The starting design was a helical minibinder of 76 residues, set against strands, loops and a helix of its target, a Cupin 2 conserved barrel domain-containing protein from the Parcubacteria group. All structures and binding effects described here were computed, and none was measured.

Target sequence: MKDCVLIRKKEVNNVLALEPMRGKRQLEPFRALFLSKKIPFGIMEDHEVSEAEAEVHKHEADLWIGLEGKAEFIYGGELVEPWIREGTHSNELGGEDIKGGTKVVLKAGDILYIPAGQPHMHTSSKTARMLIIKIPER

Starting design: SEEEEKEKKREERVKELMKELLEAKSEEEVREIVKELIELLEKSSPETYKLALRFFRKHRSIRYRNEALRNYFGII

Structure prediction before any mutation:
């Protein structure tokens, strides 16, 4: 049985006050907790990213909640030139792009649910920070 | 301009590091190259970021074996 974890608003705000870095990253200290499986979520930052790898999680849903800024999402449709991500037992796919997907802007406060099996990708021309919750799905 | 020149040098160094990564023979060498590479990419233009993204999509085994690279490209 895993321990309960409480994260206070001040801890979140301290993380959101960090200077952005070009590229993508999960913000510390939540990333360490996520990687050690103490929490099923983290805070993703997209900063000045114009292209991303498209992906599919066959047994995992994504729940995205905007915290700061705007991110451009594409979801649904089909992966273009997909590949199986090494070491994932064929459960994770990467792709060059998404064909026929839905394009949306996720703003602070918006919530986007992406069920397992749905292609998706996200970018931002400025700074976006989002809560990302990984939900196991069969 | 001065900023354009700095960006051009960063792009050149990024390309150099990616080539070195193809030839790296030890985990320590890989770790050192990846550390410098990410530090440069954080300051580089969106176009240089795309160049690196596409490089590692082509050389996926390198990315698979390096958690810092996966994190930098948002693969979780």
């Amino acid at each position: 049985m895993k321990d309960c974890v409480l994260i206070r608003k001040k801890e979140v705000n301290n993380v959101l006050a960090l200077e952005p870095m070009r590229g993508k990253r999960q913000l510390e200290p939540f990333r360490a907790l996520f990687l050690s499986k103490k929490i099923p979520f983290g805070i993703m930052e997209d900063h000045e990213v114009s292209e991303a790898e498209a992906e599919v999680h066959k047994h995992e849903a994504d729940l995205w909640i905007g915290l700061e800024g705007k991110a451009e999402f594409i979801y649904g449709g089909e992966l273009v030139e997909p590949w199986i991500r090494e070491g994932t037992h064929s459960n994770e796919l990467g792709g060059e792009d998404i064909k026929g997907g839905t394009k949306v802007v996720l703003k602070a406060g918006d919530i986007l649910y992406i069920p397992a099996g749905q292609p998706h990708m996200h970018t931002s021309s400025k700074t976006a920070r989002m809560l990302i919750i990984k939900i196991p799905e069969r | 301009s001065e900023e354009e020149e700095k960006e051009k040098k960063r792009e050149e160094r990024v390309k150099e590091l990616m080539k070195e990564l193809l030839e790296a023979k030890s985990e320590e060498e890989v770790r050192e190259i990846v550390k410098e590479l990410i530090e440069l990419l954080e300051k580089s233009s969106p176009e240089t970021y795309k160049l690196a993204l596409r490089f590692f999509r082509k050389h996926r085994s390198i990315r698979y074996r390096n958690e810092a690279l996966r994190n930098y490209f948002g693969i979780i």

Binder Arg54, Arg57 and Arg63 formed salt bridges with an acidic patch comprising target Glu51, Glu53 and Glu96, while binder Glu67 paired with target Arg31. The end of helix 2 and Tyr72 of the binder met the target segment from Met21 to Lys24. The binder's terminal Ile76 rested against target Gln26, Met44, Ile132 and Lys134.

## Design 1: L41A and E67D

Binder Leu41, in helix 2, grazed target Arg22, and Glu67, in helix 5, bridged to target Arg31. Modelled in complex with the target, the L41A/E67D variant seemed a far weaker binder than the starting design, which remained the current lead. It could not be placed reliably on the target. The shorter aspartate may have fallen short of Arg31, or alanine may have supported helix 2 poorly.

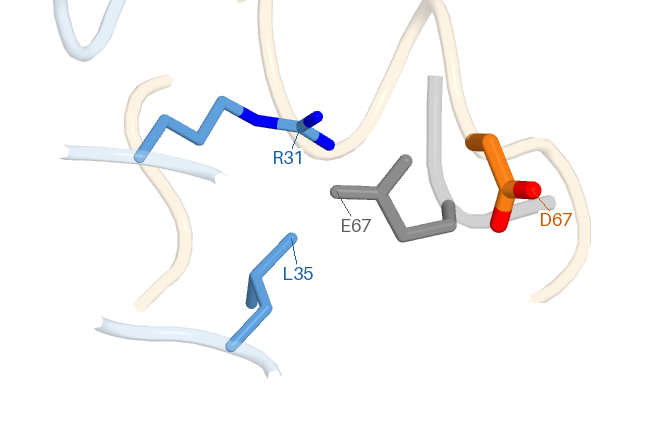
E67D near target Arg31 and Leu35, with the old side chain in gray, the new one in orange and target residues in blue. Here and below, any dashes link polar atoms that lie close in one sampled model; some don't hold up in repeat predictions, and the text doesn't count them.

## Design 2: E42Q

Binder Glu42, in helix 2, lay against target Met21. With the mutation E42Q, the design was predicted to bind more strongly, and it became the current lead. Gln42 kept that contact and added a hydrogen bond between its backbone and that of target Arg22. Since the new bond did not involve the side chain, removing the charge may have helped indirectly, by letting the helix end settle against the target loop.

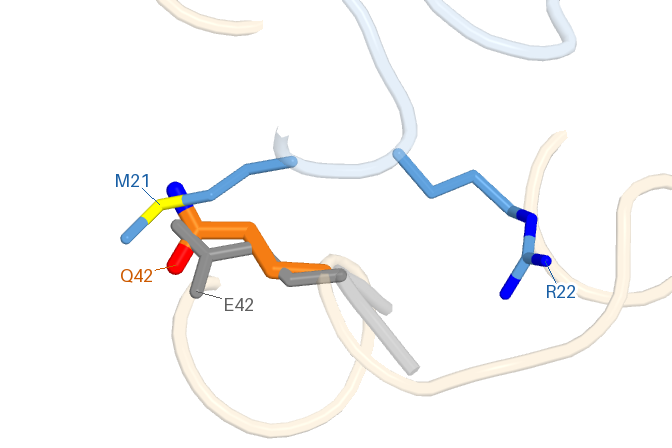
E42Q beside target Met21 and Arg22.

## Design 3: L53F

Binder Leu53, in helix 3, contacted target Glu51 and Ala52. L53F pushed predicted binding upward and was carried forward. Phe53 met the same residues, plausibly covering them more fully with its ring. Elsewhere, binder Ser61 and Tyr64 gained hydrogen bonds to target Glu86 and Glu53, respectively, and binder Arg63 no longer sat close to the like charge of target Arg85. A small repositioning may therefore have contributed, although binder Lys43 lost its backbone bond to target Arg22.

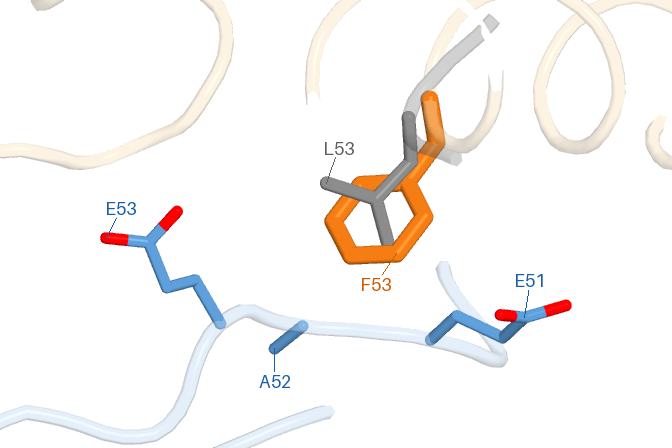
L53F with target Glu51, Ala52 and Glu53.

## Design 4: N71Y and I76L

Binder Asn71, in helix 5, hydrogen-bonded to target Arg31 and the Gln26 backbone, while Ile76 touched target Gln26, Met44, Ile132 and Lys134. N71Y with I76L left the modelled hold on the target far looser than that of the current lead, and both were dropped. Tyr71 lost the hydrogen bonds and leaned on target Leu35, and Leu76 exchanged target Lys134 for target Trp64. A bulky ring may have suited the polar site poorly, but the leucine could also have been responsible.

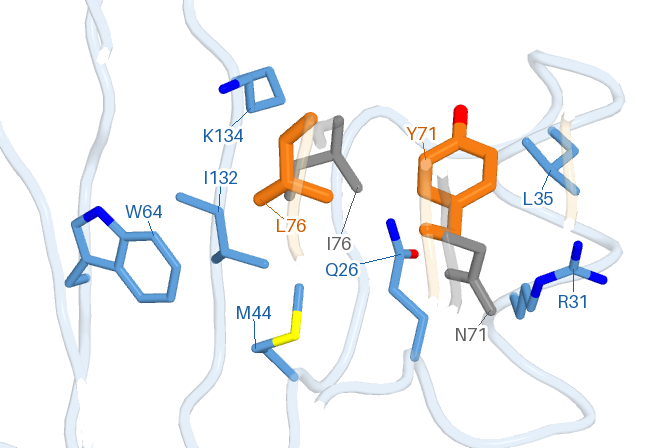
I76L and N71Y among target Gln26, Arg31, Leu35, Met44, Trp64, Ile132 and Lys134.

## Design 5: V34A and R63M

Binder Val34, in helix 2, had no persistent target contact, whereas Arg63, in helix 4, paired with target Glu53. The binder bearing V34A and R63M was predicted to stick better than the current lead and replaced it. Ala34 stayed off the interface, Met63 only brushed Glu53, and binder Asn71 lost its hydrogen bond to target Arg31. These contacts did not explain the gain, though they suggested that the Arg63 salt bridge was dispensable.

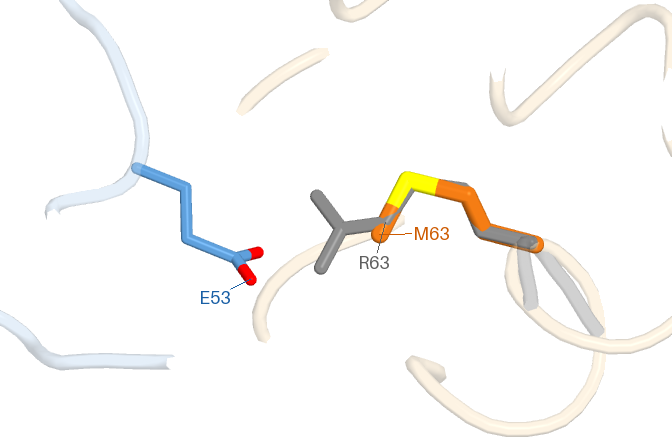
R63M next to target Glu53.

## Design 6: Y64F and E67K

Binder Tyr64, in helix 4, hydrogen-bonded to target Glu53 and Trp83 and lay against Trp83, Arg85 and Glu86. Binder Glu67 paired with target Arg31 and touched Leu35. In the modelled complex, the Y64F/E67K variant appeared to bind far more weakly than the current lead and was set aside. Phe64 retained only the Arg85 contact, and Lys67 hardly reached Arg31. Removing the hydroxyl and placing a positive charge near an arginine were both plausible causes.

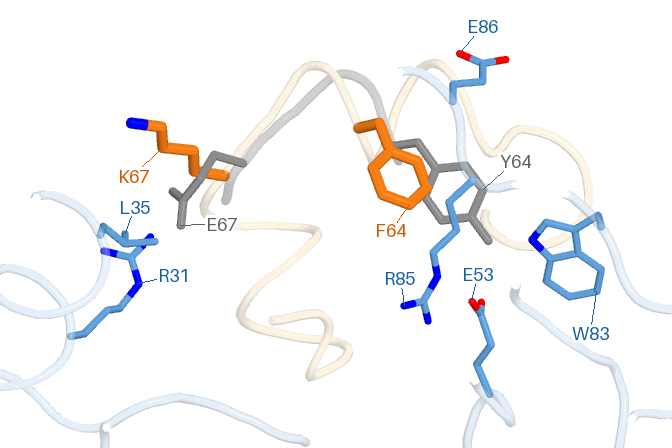
Y64F and E67K with target Arg31, Leu35, Glu53, Trp83, Arg85 and Glu86.

## Design 7: S45K and Y64V

Binder Ser45, in a loop, skimmed target Arg22, and Tyr64 was bonded to target Glu53 and Trp83. Once mutated by S45K and Y64V, the binder was expected to bind far less strongly, so the current lead stood. No dependable bound arrangement emerged. Valine lacks the reach and hydroxyl of tyrosine, and lysine may have been repelled by Arg22, but these effects could not be separated.

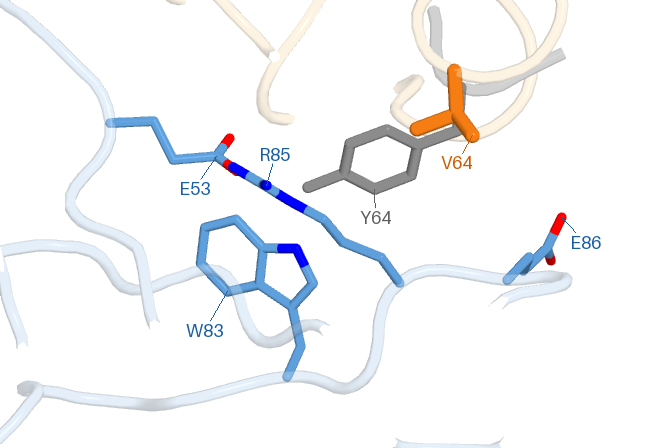
Y64V facing target Glu53, Trp83, Arg85 and Glu86.

## Design 8: R54M and Y64R

Binder Arg54, in helix 3, formed a salt bridge with target Glu51, while Tyr64 occupied its site at target Glu53, Trp83, Arg85 and Glu86. Together, R54M and Y64R drove computed binding sharply downward, and neither was kept. Met54 made no lasting contact, and Arg64 touched only Trp83, without pairing with either glutamate. A new salt bridge from binder Arg60 to target Glu96 apparently could not offset these losses and that of the bridge from binder Glu67 to target Arg31.

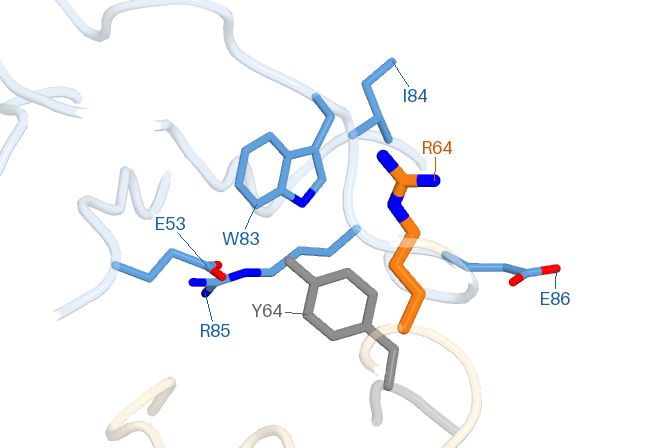
Y64R with target Glu53, Trp83, Ile84, Arg85 and Glu86.

## Design 9: E67N and G74S

Binder Glu67 engaged target Arg31 and Leu35, and Gly74, in the terminal loop, lightly touched target Lys24, Met44 and Glu55. E67N with G74S left the predicted grip far looser than that of the current lead, which was retained. Asn67 made only marginal contact with Arg31, as did Ser74 with Lys24. The shorter, neutral asparagine could not form a salt bridge, and serine may also have restricted a backbone shape that glycine allowed.

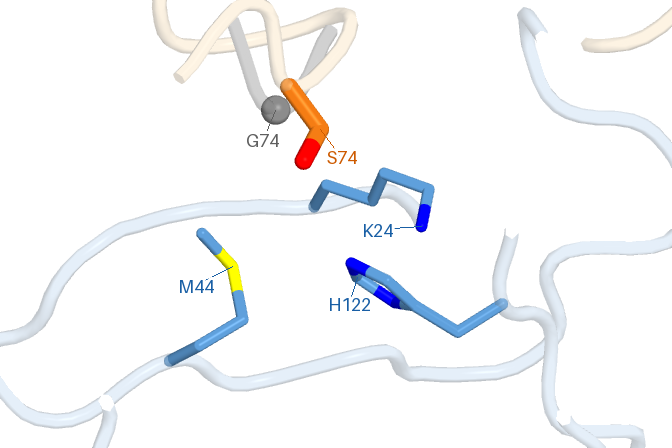
G74S near target Lys24, Met44 and His122.

## Design 10: Y64A

Y64A alone removed the binder ring and hydroxyl that met target Glu53, Trp83, Arg85 and Glu86. The resulting binder was predicted to stick worse than the current lead and was not adopted. Ala64 touched only Glu86, and the neighboring binder residues Ser61 and Arg65 lost interactions with that glutamate. This single mutation indicated that tyrosine contributed in its own right, probably through both hydrogen bonding and ring packing.

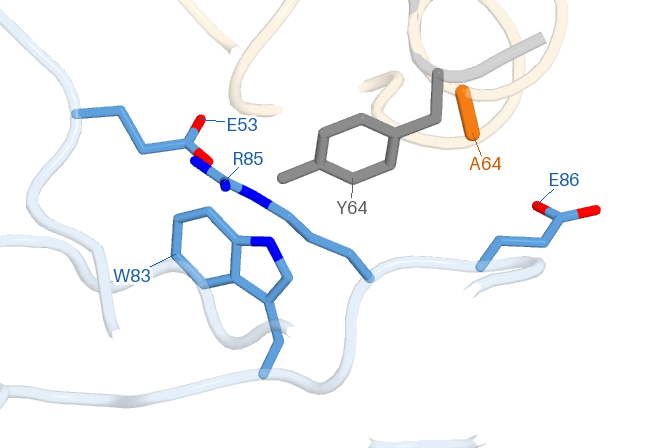
Y64A opposite target Glu53, Trp83, Arg85 and Glu86.

## Design 11: S45V

The binder's loop residue Ser45 made only glancing contact with target Arg22. Modelled with the target, the S45V variant seemed about as good a binder as the current lead, which stayed in place. Val45 was similarly peripheral, suggesting that a small polar or nonpolar side chain could serve here.

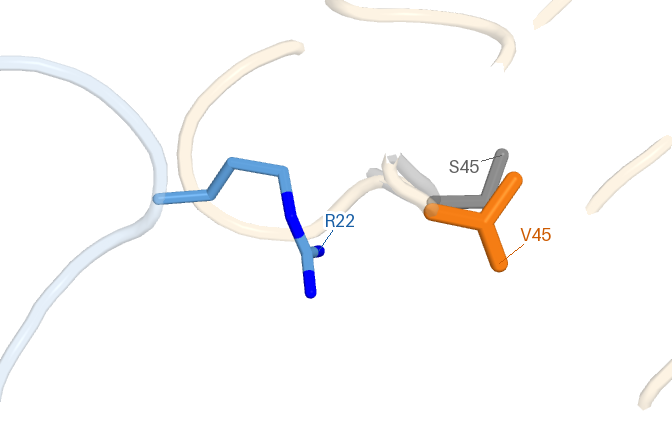
S45V beside target Arg22.

## Design 12: S61H and N71Q

Binder Ser61, in helix 4, hydrogen-bonded to target Glu86, while Asn71 bonded to target Gln26 and touched Arg31. With S61H and N71Q, the design was predicted to bind about as strongly as the current lead, and the mutations were not retained. His61 scarcely reached Glu86, but Gln71 kept a bond to Gln26, consistent with either amide suiting this site. Binder Glu67 also lost its salt bridge to target Arg31, so that bridge alone probably did not explain the earlier declines involving position 67.

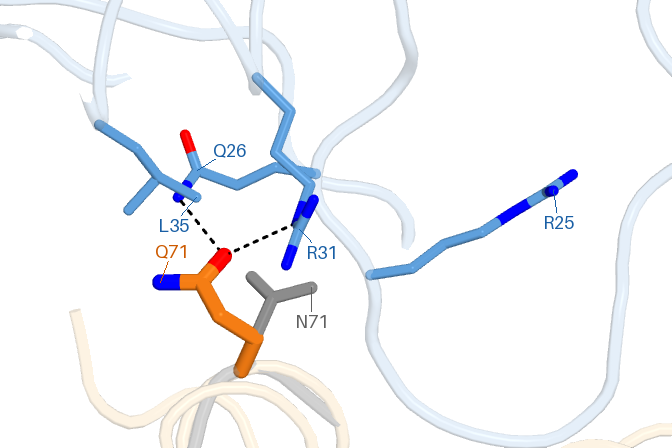
N71Q with target Arg25, Gln26, Arg31 and Leu35.

## Design 13: R57Y and R60I

Binder Arg57, in helix 3, and Arg60, in helix 4, both lay against target Trp83, and Arg57 also paired with target Glu96. R57Y and R60I sent predicted binding steeply downward and were discarded. The position of the binder on the target became uncertain. Arginine can lay its flat, charged group against an aromatic ring while pairing with an acid, and losing such interactions may have undermined this part of the interface.

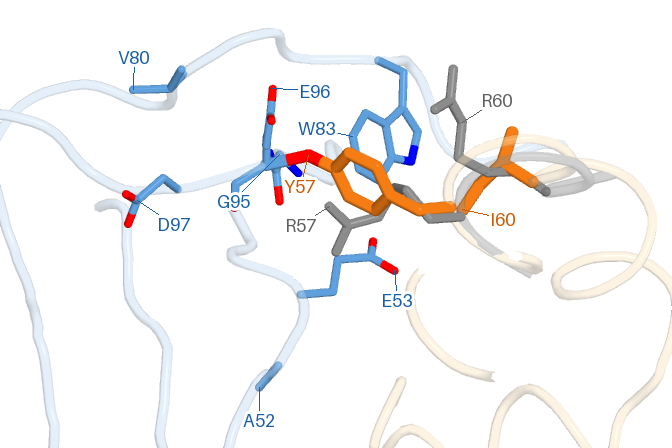
R57Y and R60I among target Ala52, Glu53, Val80, Trp83, Gly95, Glu96 and Asp97.

## Design 14: R54Y and R65Q

Binder Arg54 and Arg65, in helices 3 and 4, formed salt bridges with target Glu51 and Glu86, respectively. R54Y with R65Q left the computed hold about as it was, and the current lead was unchanged. Tyr54 rested against Glu51, while Gln65 only grazed Glu86. The two bridges may have contributed little, or the tyrosine contact may have compensated for their loss.

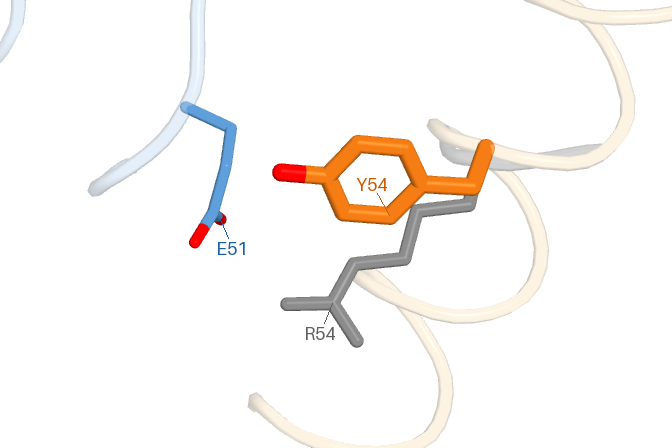
R54Y next to target Glu51.

## Design 15: R10I and Y49R

Binder Arg10, in helix 1, had no regular target partner, and Tyr49, in helix 3, touched target Arg22, Gly23 and Val49. The binder carrying R10I and Y49R was predicted to adhere better than the current lead and took its place. Ile10 remained off the interface, while Arg49 formed a salt bridge with target Glu48 despite lying against the positively charged Arg22. Binder Gln42 rearranged its hydrogen bonds to Arg22 and gained packing there, as binder Ser44 and Pro46 lost their contacts with it. The new charge pair was a likely contributor, although neither mutation was tested alone.

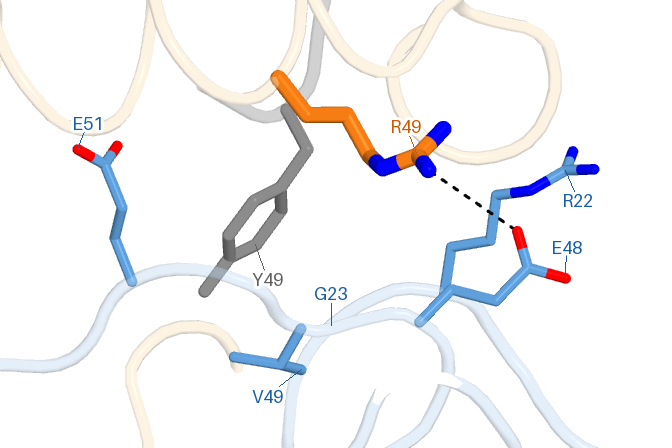
Y49R with target Arg22, Gly23, Glu48, Val49 and Glu51.

## Design 16: Q42A and Y72W

Binder Gln42 contacted target Met21 and hydrogen-bonded with Arg22. Binder Tyr72, in helix 5, lay on target Gly23 and shared a backbone hydrogen bond with Lys24. The modelled Q42A/Y72W variant seemed a far weaker binder than the current lead and was not kept. Ala42 lost its packing against Arg22 and the bond to that residue's backbone, whereas Trp72 preserved the tyrosine's contacts and bonded to that backbone itself. This pointed toward the loss of glutamine, but a cost from the larger ring could not be excluded.

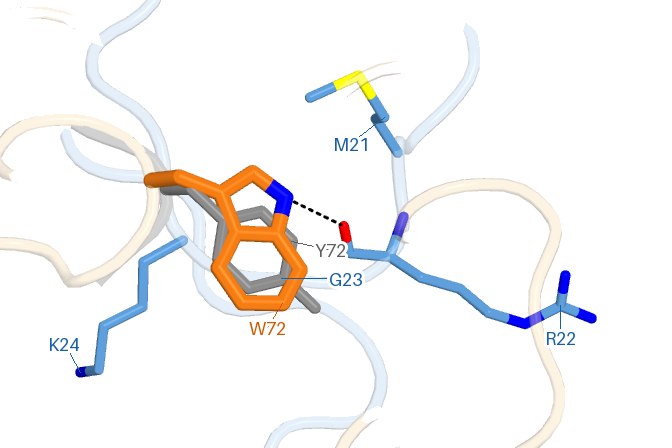
Y72W along target Met21, Arg22, Gly23 and Lys24.

## Final design and target preferences

Design 15 was the best overall, carrying R10I, V34A, E42Q, Y49R, L53F and R63M. Its interface was modelled with confidence, and it was predicted to bind far better than the starting design.

Final sequence: SEEEEKEKKIEERVKELMKELLEAKSEEEVREIAKELIELLQKSSPETRKLAFRFFRKHRSIMYRNEALRNYFGII

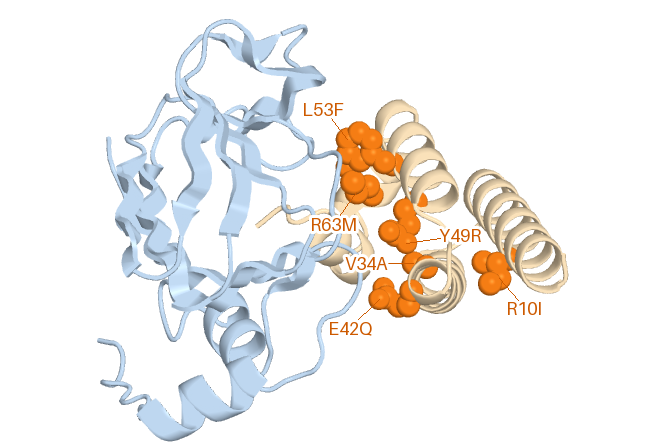
The whole final complex, with the target in pale blue, the binder in pale orange and side chains that differ from the start as orange spheres.

The predictions most clearly favored three binder residues, each supported by a single mutation: a neutral glutamine at 42 beside target Met21 and Arg22, a phenylalanine ring at 53 over target Glu51 and Ala52, and a tyrosine at 64 that hydrogen-bonded to target Glu53 and Trp83.

Paired mutations gave less certain support for arginine at binder positions 49, near target Glu48, and 57 and 60, around target Trp83 and Glu96. They also favored glutamate at 67 and an amide at 71, facing target Arg31 and Gln26, along with keeping binder Tyr72, Gly74 and Ile76. Binder positions 45, 54, 61, 63 and 65 each tolerated at least one replacement, so not every salt bridge was needed.

The predictions argued against replacing binder Tyr64 and, more tentatively, against shortening Glu67 or reversing its charge, removing Arg57 and Arg60 together, truncating Gln42, or placing a bulky ring at 71.